Mutating a nanobody against a Paenibacillus RelE family toxin

The target is a type II toxin-antitoxin system RelE family toxin from Paenibacillus: MFTIEFVSKRVEKEMNGFRKEEIITIQNVLEILTNNPRPLHLDYGSVNRCSEVKRIKAKRIRMFYTIDDKKGIIYIGKIDNRDSHCYGKNIRTWFTAS

The starting nanobody, numbered sequentially along its chain, is: QVQLQESGGGLVQPGGSLRLSCAASGRDFSKYGMGWFRQAPGKGREFVASIAGSFDYTDYTDSVKGRFTISRDNAKNTMYLQMNNLKPEDTATYYCARRRLPFGSTRVSSYKHWGQGTQVTVSS

All structures and effects on binding described here are computed predictions, not measurements.

The first mutant is Asp56Asn + Phe103Ile. The nanobody's Asp56, in CDR2, forms a backbone hydrogen bond with target Asn16, while Phe103, in CDR3, rests against target Met15, Ile23, Ile26, Gln27 and Leu30. Predicted binding surpasses that of the starting design, making this the running best. Asn56 keeps the hydrogen bond, Ile103 keeps those neighbors except Leu30, and nanobody Arg99 gains a hydrogen bond to target Gln27. Either the loss of a negative charge or a more compact hydrophobic side chain could explain the gain.

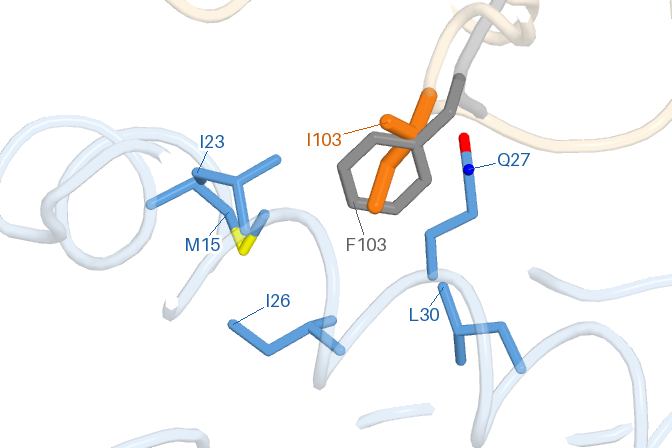
Phe103Ile beside target Met15, Ile23, Ile26, Gln27 and Leu30, with the old side chain gray, the new one orange and target residues blue. Throughout, dashed lines are the polar contacts of just the one model drawn; a bond that most other predictions lack is treated as absent in the text.

Phe55Trp alters a CDR2 residue that contacts target Phe6 and Met15. Of the two designs, the running best is the better predicted binder, and it stays. The mutant cannot be placed reliably on the target, perhaps because tryptophan's double ring is too bulky here.

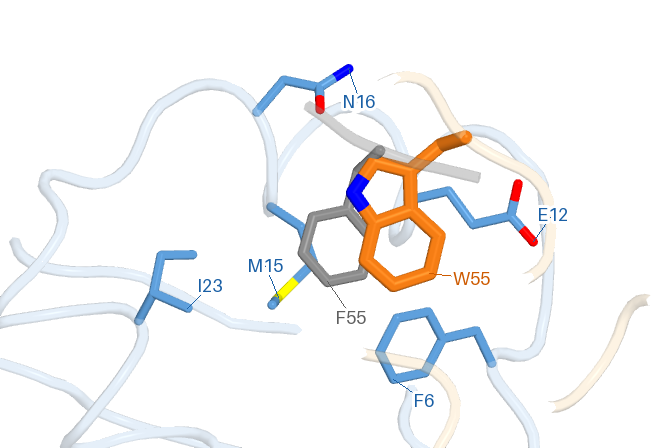
Phe55Trp near target Phe6, Glu12, Met15, Asn16 and Ile23.

Leu101Thr changes a CDR3 residue lying against target Ile4 and Glu31. The mutation is predicted to enhance affinity and is carried forward. Thr101 touches Ile4 and Leu30, while in the nanobody's CDR1, Lys31 now meets target Glu5, and Tyr32 meets Thr3 and hydrogen-bonds to Glu5. The Arg99 bond to Gln27 disappears. A shorter side chain may let the nanobody settle closer to this target strand.

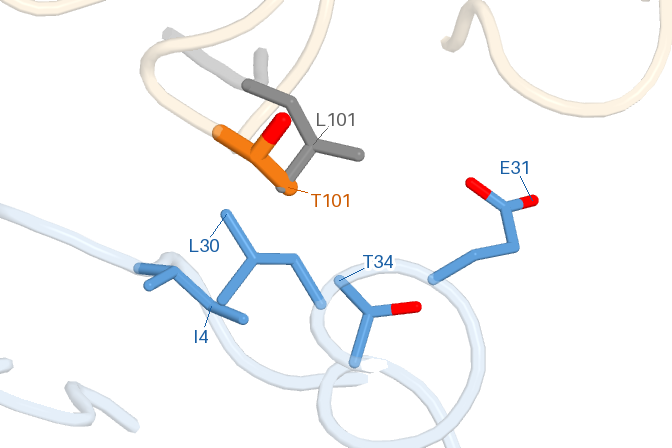
Leu101Thr near target Ile4, Leu30, Glu31 and Thr34.

Pro102Ala replaces the CDR3 proline that sits on target Ile4, Glu5 and Phe6. This mutant is expected to bind far more loosely and is dropped. No dependable binding pose emerges. Proline restricts the backbone and offers a nonpolar ring, so alanine probably sacrifices both loop shape and packing.

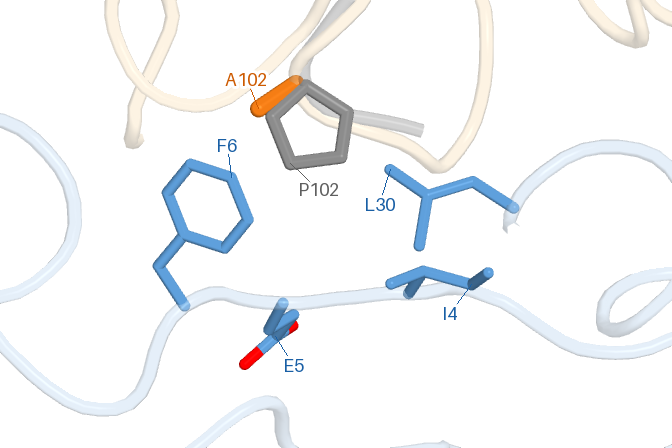
Pro102Ala near target Ile4, Glu5, Phe6 and Leu30.

Phe55Tyr adds a hydroxyl to the ring touching target Phe6 and Met15. The modelled interface becomes stronger, and the mutant becomes the running best. The nanobody shifts, and Tyr55 also reaches target Ile23 and Gln27, hydrogen-bonding to the latter. Nanobody Ser54 picks up target Phe6, and Tyr57 picks up Ile24 and Gln27, although CDR1 lets go of Thr3 and Glu5. The wider CDR2 contact appears to outweigh that loss.

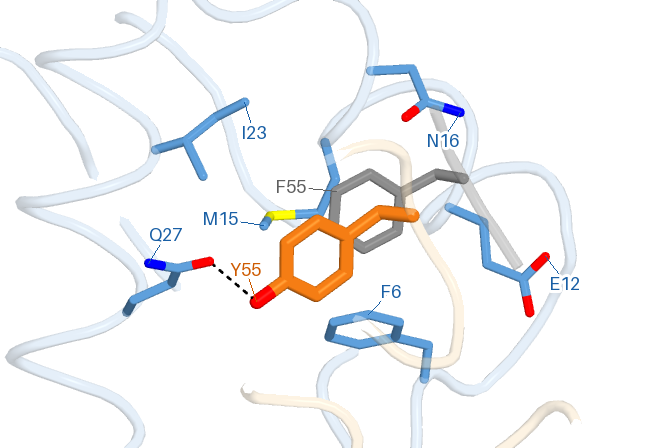
Phe55Tyr near target Phe6, Glu12, Met15, Asn16, Ile23 and Gln27.

Tyr55Arg replaces that tyrosine, with its contacts to target Phe6, Met15, Ile23 and Gln27. Predicted binding trails that of the running best by a wide margin, so tyrosine stays. The mutant's placement is uncertain, but a charged side chain is likely a poor match for this mostly hydrophobic patch.

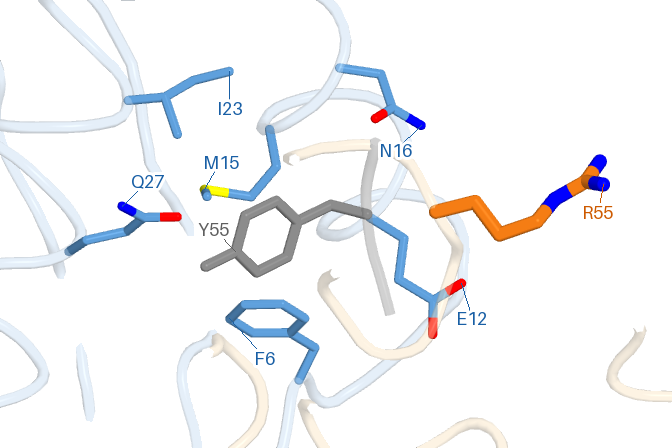
Tyr55Arg laid onto the earlier design's pose, near target Phe6, Glu12, Met15, Asn16, Ile23 and Gln27.

Ser109Leu changes a CDR3 residue with no consistent target contact. Neither design is predicted to bind better, and the running best stands. Although nanobody Ile103 gains contact with target Glu31, Leu109 stays clear of the target, so its hydrophobic side chain presumably has nothing to work with.

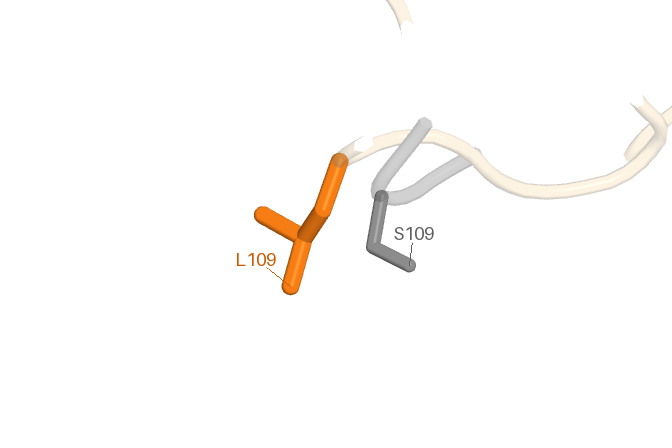
Ser109Leu, with no target residue close enough to be drawn.

Arg100Leu + Thr106Pro alters CDR3, where Arg100 only grazes target Thr3 and Thr106 has no lasting contact. The pair is computed to preserve affinity and is not adopted. Leu100 likewise only brushes Thr3, and Pro106 stays off the target. Elsewhere, nanobody Ile103 gains target Glu31 and Ser54 loses target Phe6. Both mutations seem too peripheral in this pose to matter.

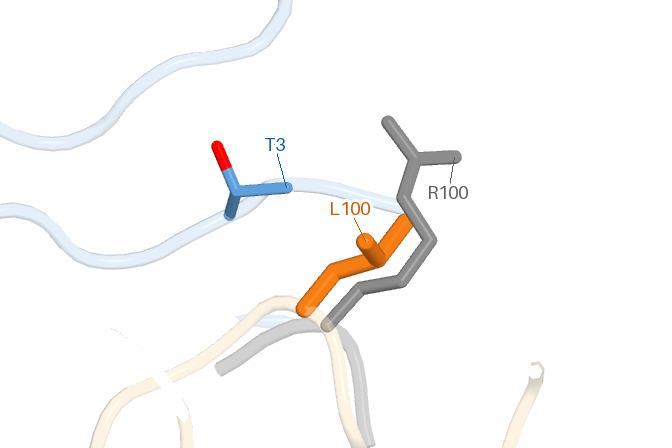
Arg100Leu beside target Thr3.

Ser54Arg changes a CDR2 residue touching target Phe6 and Glu12. The mutant is expected to bind much like the running best, which is retained. Arg54 keeps both neighbors and forms a salt bridge with Glu12, but nanobody Pro102 loses target Phe6. That loss, or the cost of stripping water from the charges, may cancel the benefit.

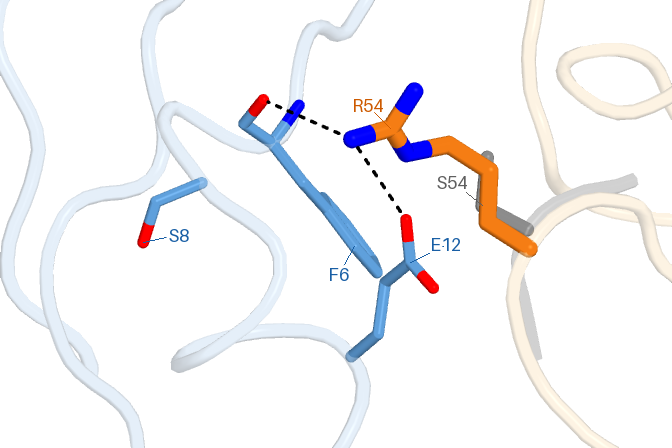
Ser54Arg near target Phe6, Ser8 and Glu12.

Arg99Ser + Arg100Leu replaces adjacent CDR3 arginines, the first salt-bridged to target Glu31 and the second skimming Thr3. The predicted interface strengthens, and both mutations are kept. The pose shifts: Ser99 makes no regular contact, while Leu100 lies against target Thr34 and forms a backbone-to-backbone hydrogen bond with Ile4. Nanobody Tyr32 regains target Thr3 and Glu5, as Ser54 loses packing and Tyr55 loses its bond to Gln27. Since Arg100Leu made no difference alongside Thr106Pro, removing Arg99 may be what lets the loop reach the strand, though Arg99Ser is not tested alone.

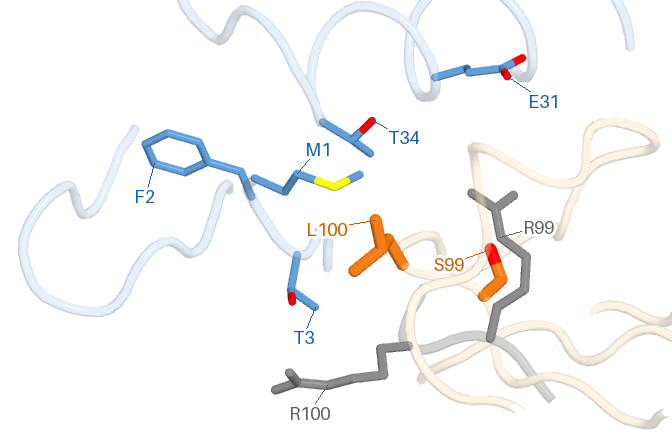
Arg99Ser + Arg100Leu near target Met1, Phe2, Thr3, Glu31 and Thr34.

Pro102Ala + Arg107Tyr changes the proline on target Ile4, Glu5 and Phe6, and a CDR3 arginine salt-bridged to target Glu31. Computed binding falls behind that of the running best, and the pair is discarded. The nanobody adopts a different pose, with Ala102 bonding backbone to backbone with Ile4, and Tyr107 against target Glu12, Lys13 and Asn16. The earlier Pro102Ala result makes the proline a suspect, but the lost salt bridge may also count.

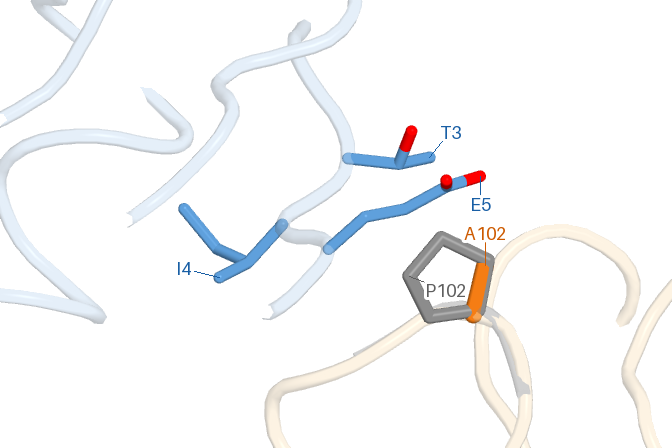
Pro102Ala near target Thr3, Ile4 and Glu5, with the old binder laid onto the new pose.

Ile103Phe + Gly104Ser alters the isoleucine touching target Met15, Ile26, Gln27 and Leu30, and a glycine with a backbone hydrogen bond to Gln27. Neither design comes out as the better predicted binder, so the running best remains. Phe103 trades Met15 and Ile26 for Ile4 and Phe6, and Ser104 keeps the backbone bond. CDR2 gains contacts with target Glu12 and Gln27 while nanobody Tyr32 loses Thr3 and Glu5, apparently an even exchange.

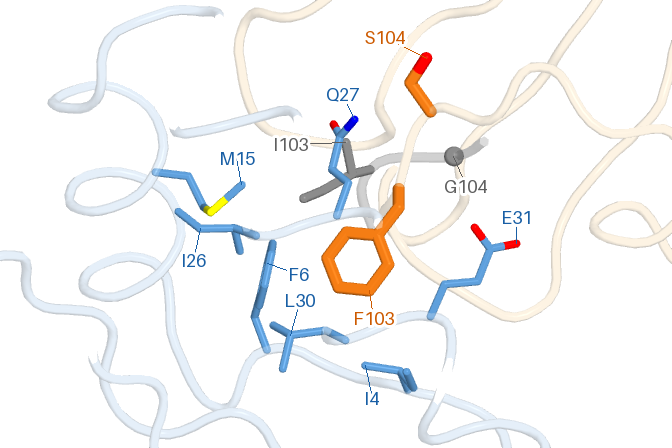
Ile103Phe + Gly104Ser near target Ile4, Phe6, Met15, Ile26, Gln27, Leu30 and Glu31.

Pro102Gln puts a polar side chain in place of the ring on target Ile4, Glu5 and Phe6. It is predicted to lower affinity sharply and is not kept. Gln102 touches only Phe6, and nanobody Tyr32 comes away from target Thr3 and Glu5, despite CDR2 gains at Glu12 and Gln27. As with alanine, the result suggests that proline's rigid ring holds the loop against the strand.

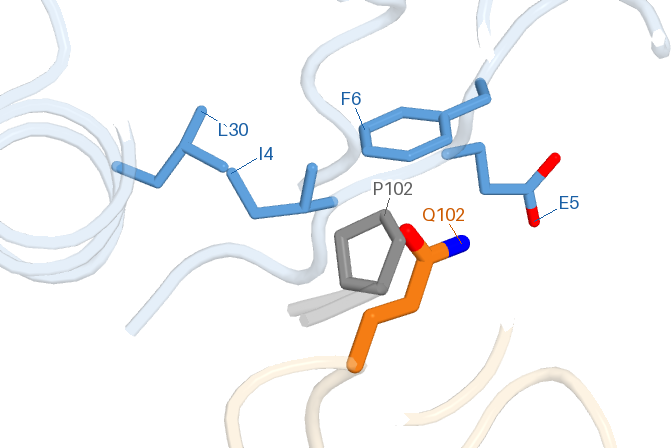
Pro102Gln near target Ile4, Glu5, Phe6 and Leu30.

Tyr55Phe restores the original residue at a position where tyrosine now touches only target Met15. The mutant is expected to bind more tightly and takes over as the running best. Phe55 contacts Phe6, Met15 and Ile23, nanobody Asn56 recovers its backbone bond to target Asn16, and Ile103 reaches Ile23. Nanobody Ser54 swaps a hydrogen bond to target Glu12 for packing. Tyrosine's hydroxyl lost its Gln27 partner when the pose shifted, which may explain why the preference has reversed.

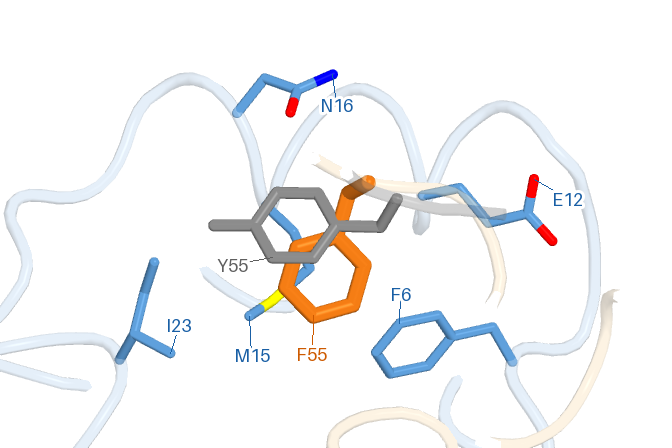
Tyr55Phe near target Phe6, Glu12, Met15, Asn16 and Ile23.

Thr101Leu + Ile103Phe brings back the original residues where Thr101 touches target Leu30, and Ile103 touches Met15, Ile23, Ile26, Gln27 and Leu30. The modelled interface weakens, so threonine and isoleucine stay. Phe103 has the same neighbors, and Leu101 adds Ile4, Glu31 and Thr34, so the contacts do not explain the decline. It does agree with the earlier gain from Leu101Thr alone.

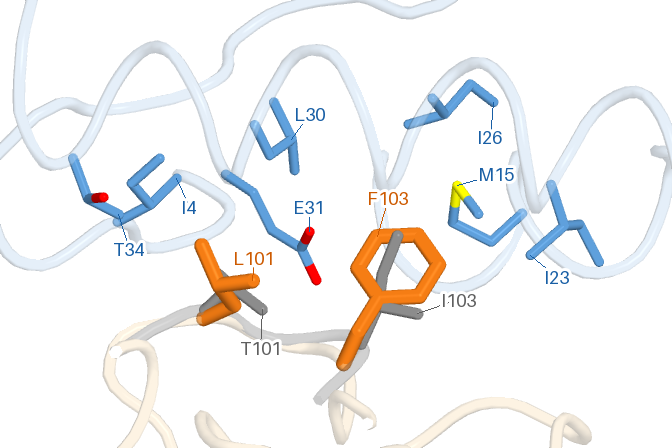
Thr101Leu + Ile103Phe near target Ile4, Met15, Ile23, Ile26, Leu30, Glu31 and Thr34.

Phe55Ile exchanges the ring on target Phe6, Met15 and Ile23 for a branched side chain. Predicted binding resembles that of the running best, and phenylalanine is retained. Ile55 touches Glu12 and Met15, and nanobody Asn56 loses its bond to target Asn16. A moderately sized hydrophobic group seems sufficient here, even without a ring.

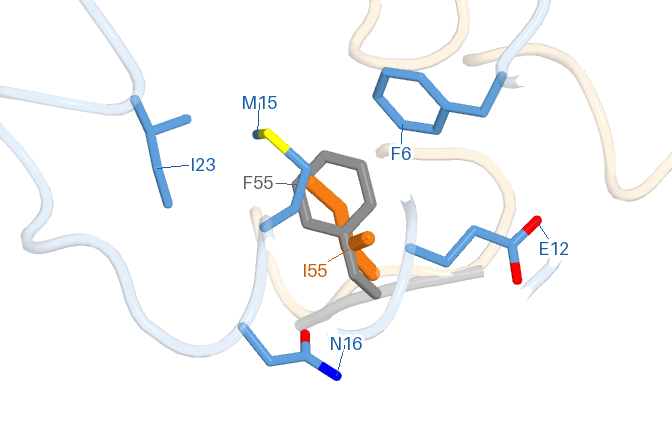
Phe55Ile near target Phe6, Glu12, Met15, Asn16 and Ile23.

The best design overall carries Asp56Asn + Arg99Ser + Arg100Leu + Leu101Thr + Phe103Ile. It has a confidently modelled interface and is predicted to bind far better than the starting nanobody: QVQLQESGGGLVQPGGSLRLSCAASGRDFSKYGMGWFRQAPGKGREFVASIAGSFNYTDYTDSVKGRFTISRDNAKNTMYLQMNNLKPEDTATYYCARSLTPIGSTRVSSYKHWGQGTQVTVSS

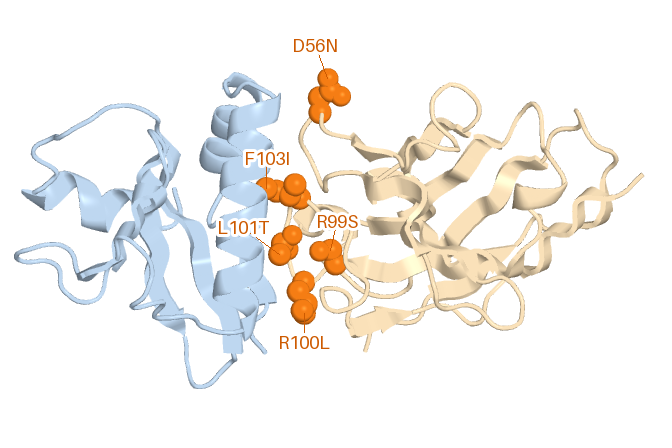
The final complex, with the target pale blue, the nanobody pale orange and side chains that differ from the start as orange spheres.

The predictions favor a binder that covers the target's hydrophobic patch at Phe6, Met15, Ile23, Ile26 and Leu30 while hugging the strand from Thr3 to Phe6. On the nanobody, that means a medium-sized, uncharged side chain at 55 (phenylalanine or isoleucine, or tyrosine when its hydroxyl has a partner), a small threonine at 101, proline at 102 and a hydrophobic residue such as isoleucine at 103. Ser99 with Leu100 is favored as a pair, bringing the backbone to target Ile4. Polar contacts complete the modelled interface: nanobody Lys31 and Tyr32 with target Glu5, Asn56 with Asn16, Gly104 with Gln27 and Ser105 with Glu31.

The predictions disfavor tryptophan or arginine at nanobody position 55, leucine at 101, and alanine or glutamine at 102. They give no reward for an added salt bridge to target Glu12, or for a hydrophobic side chain that never reaches the target.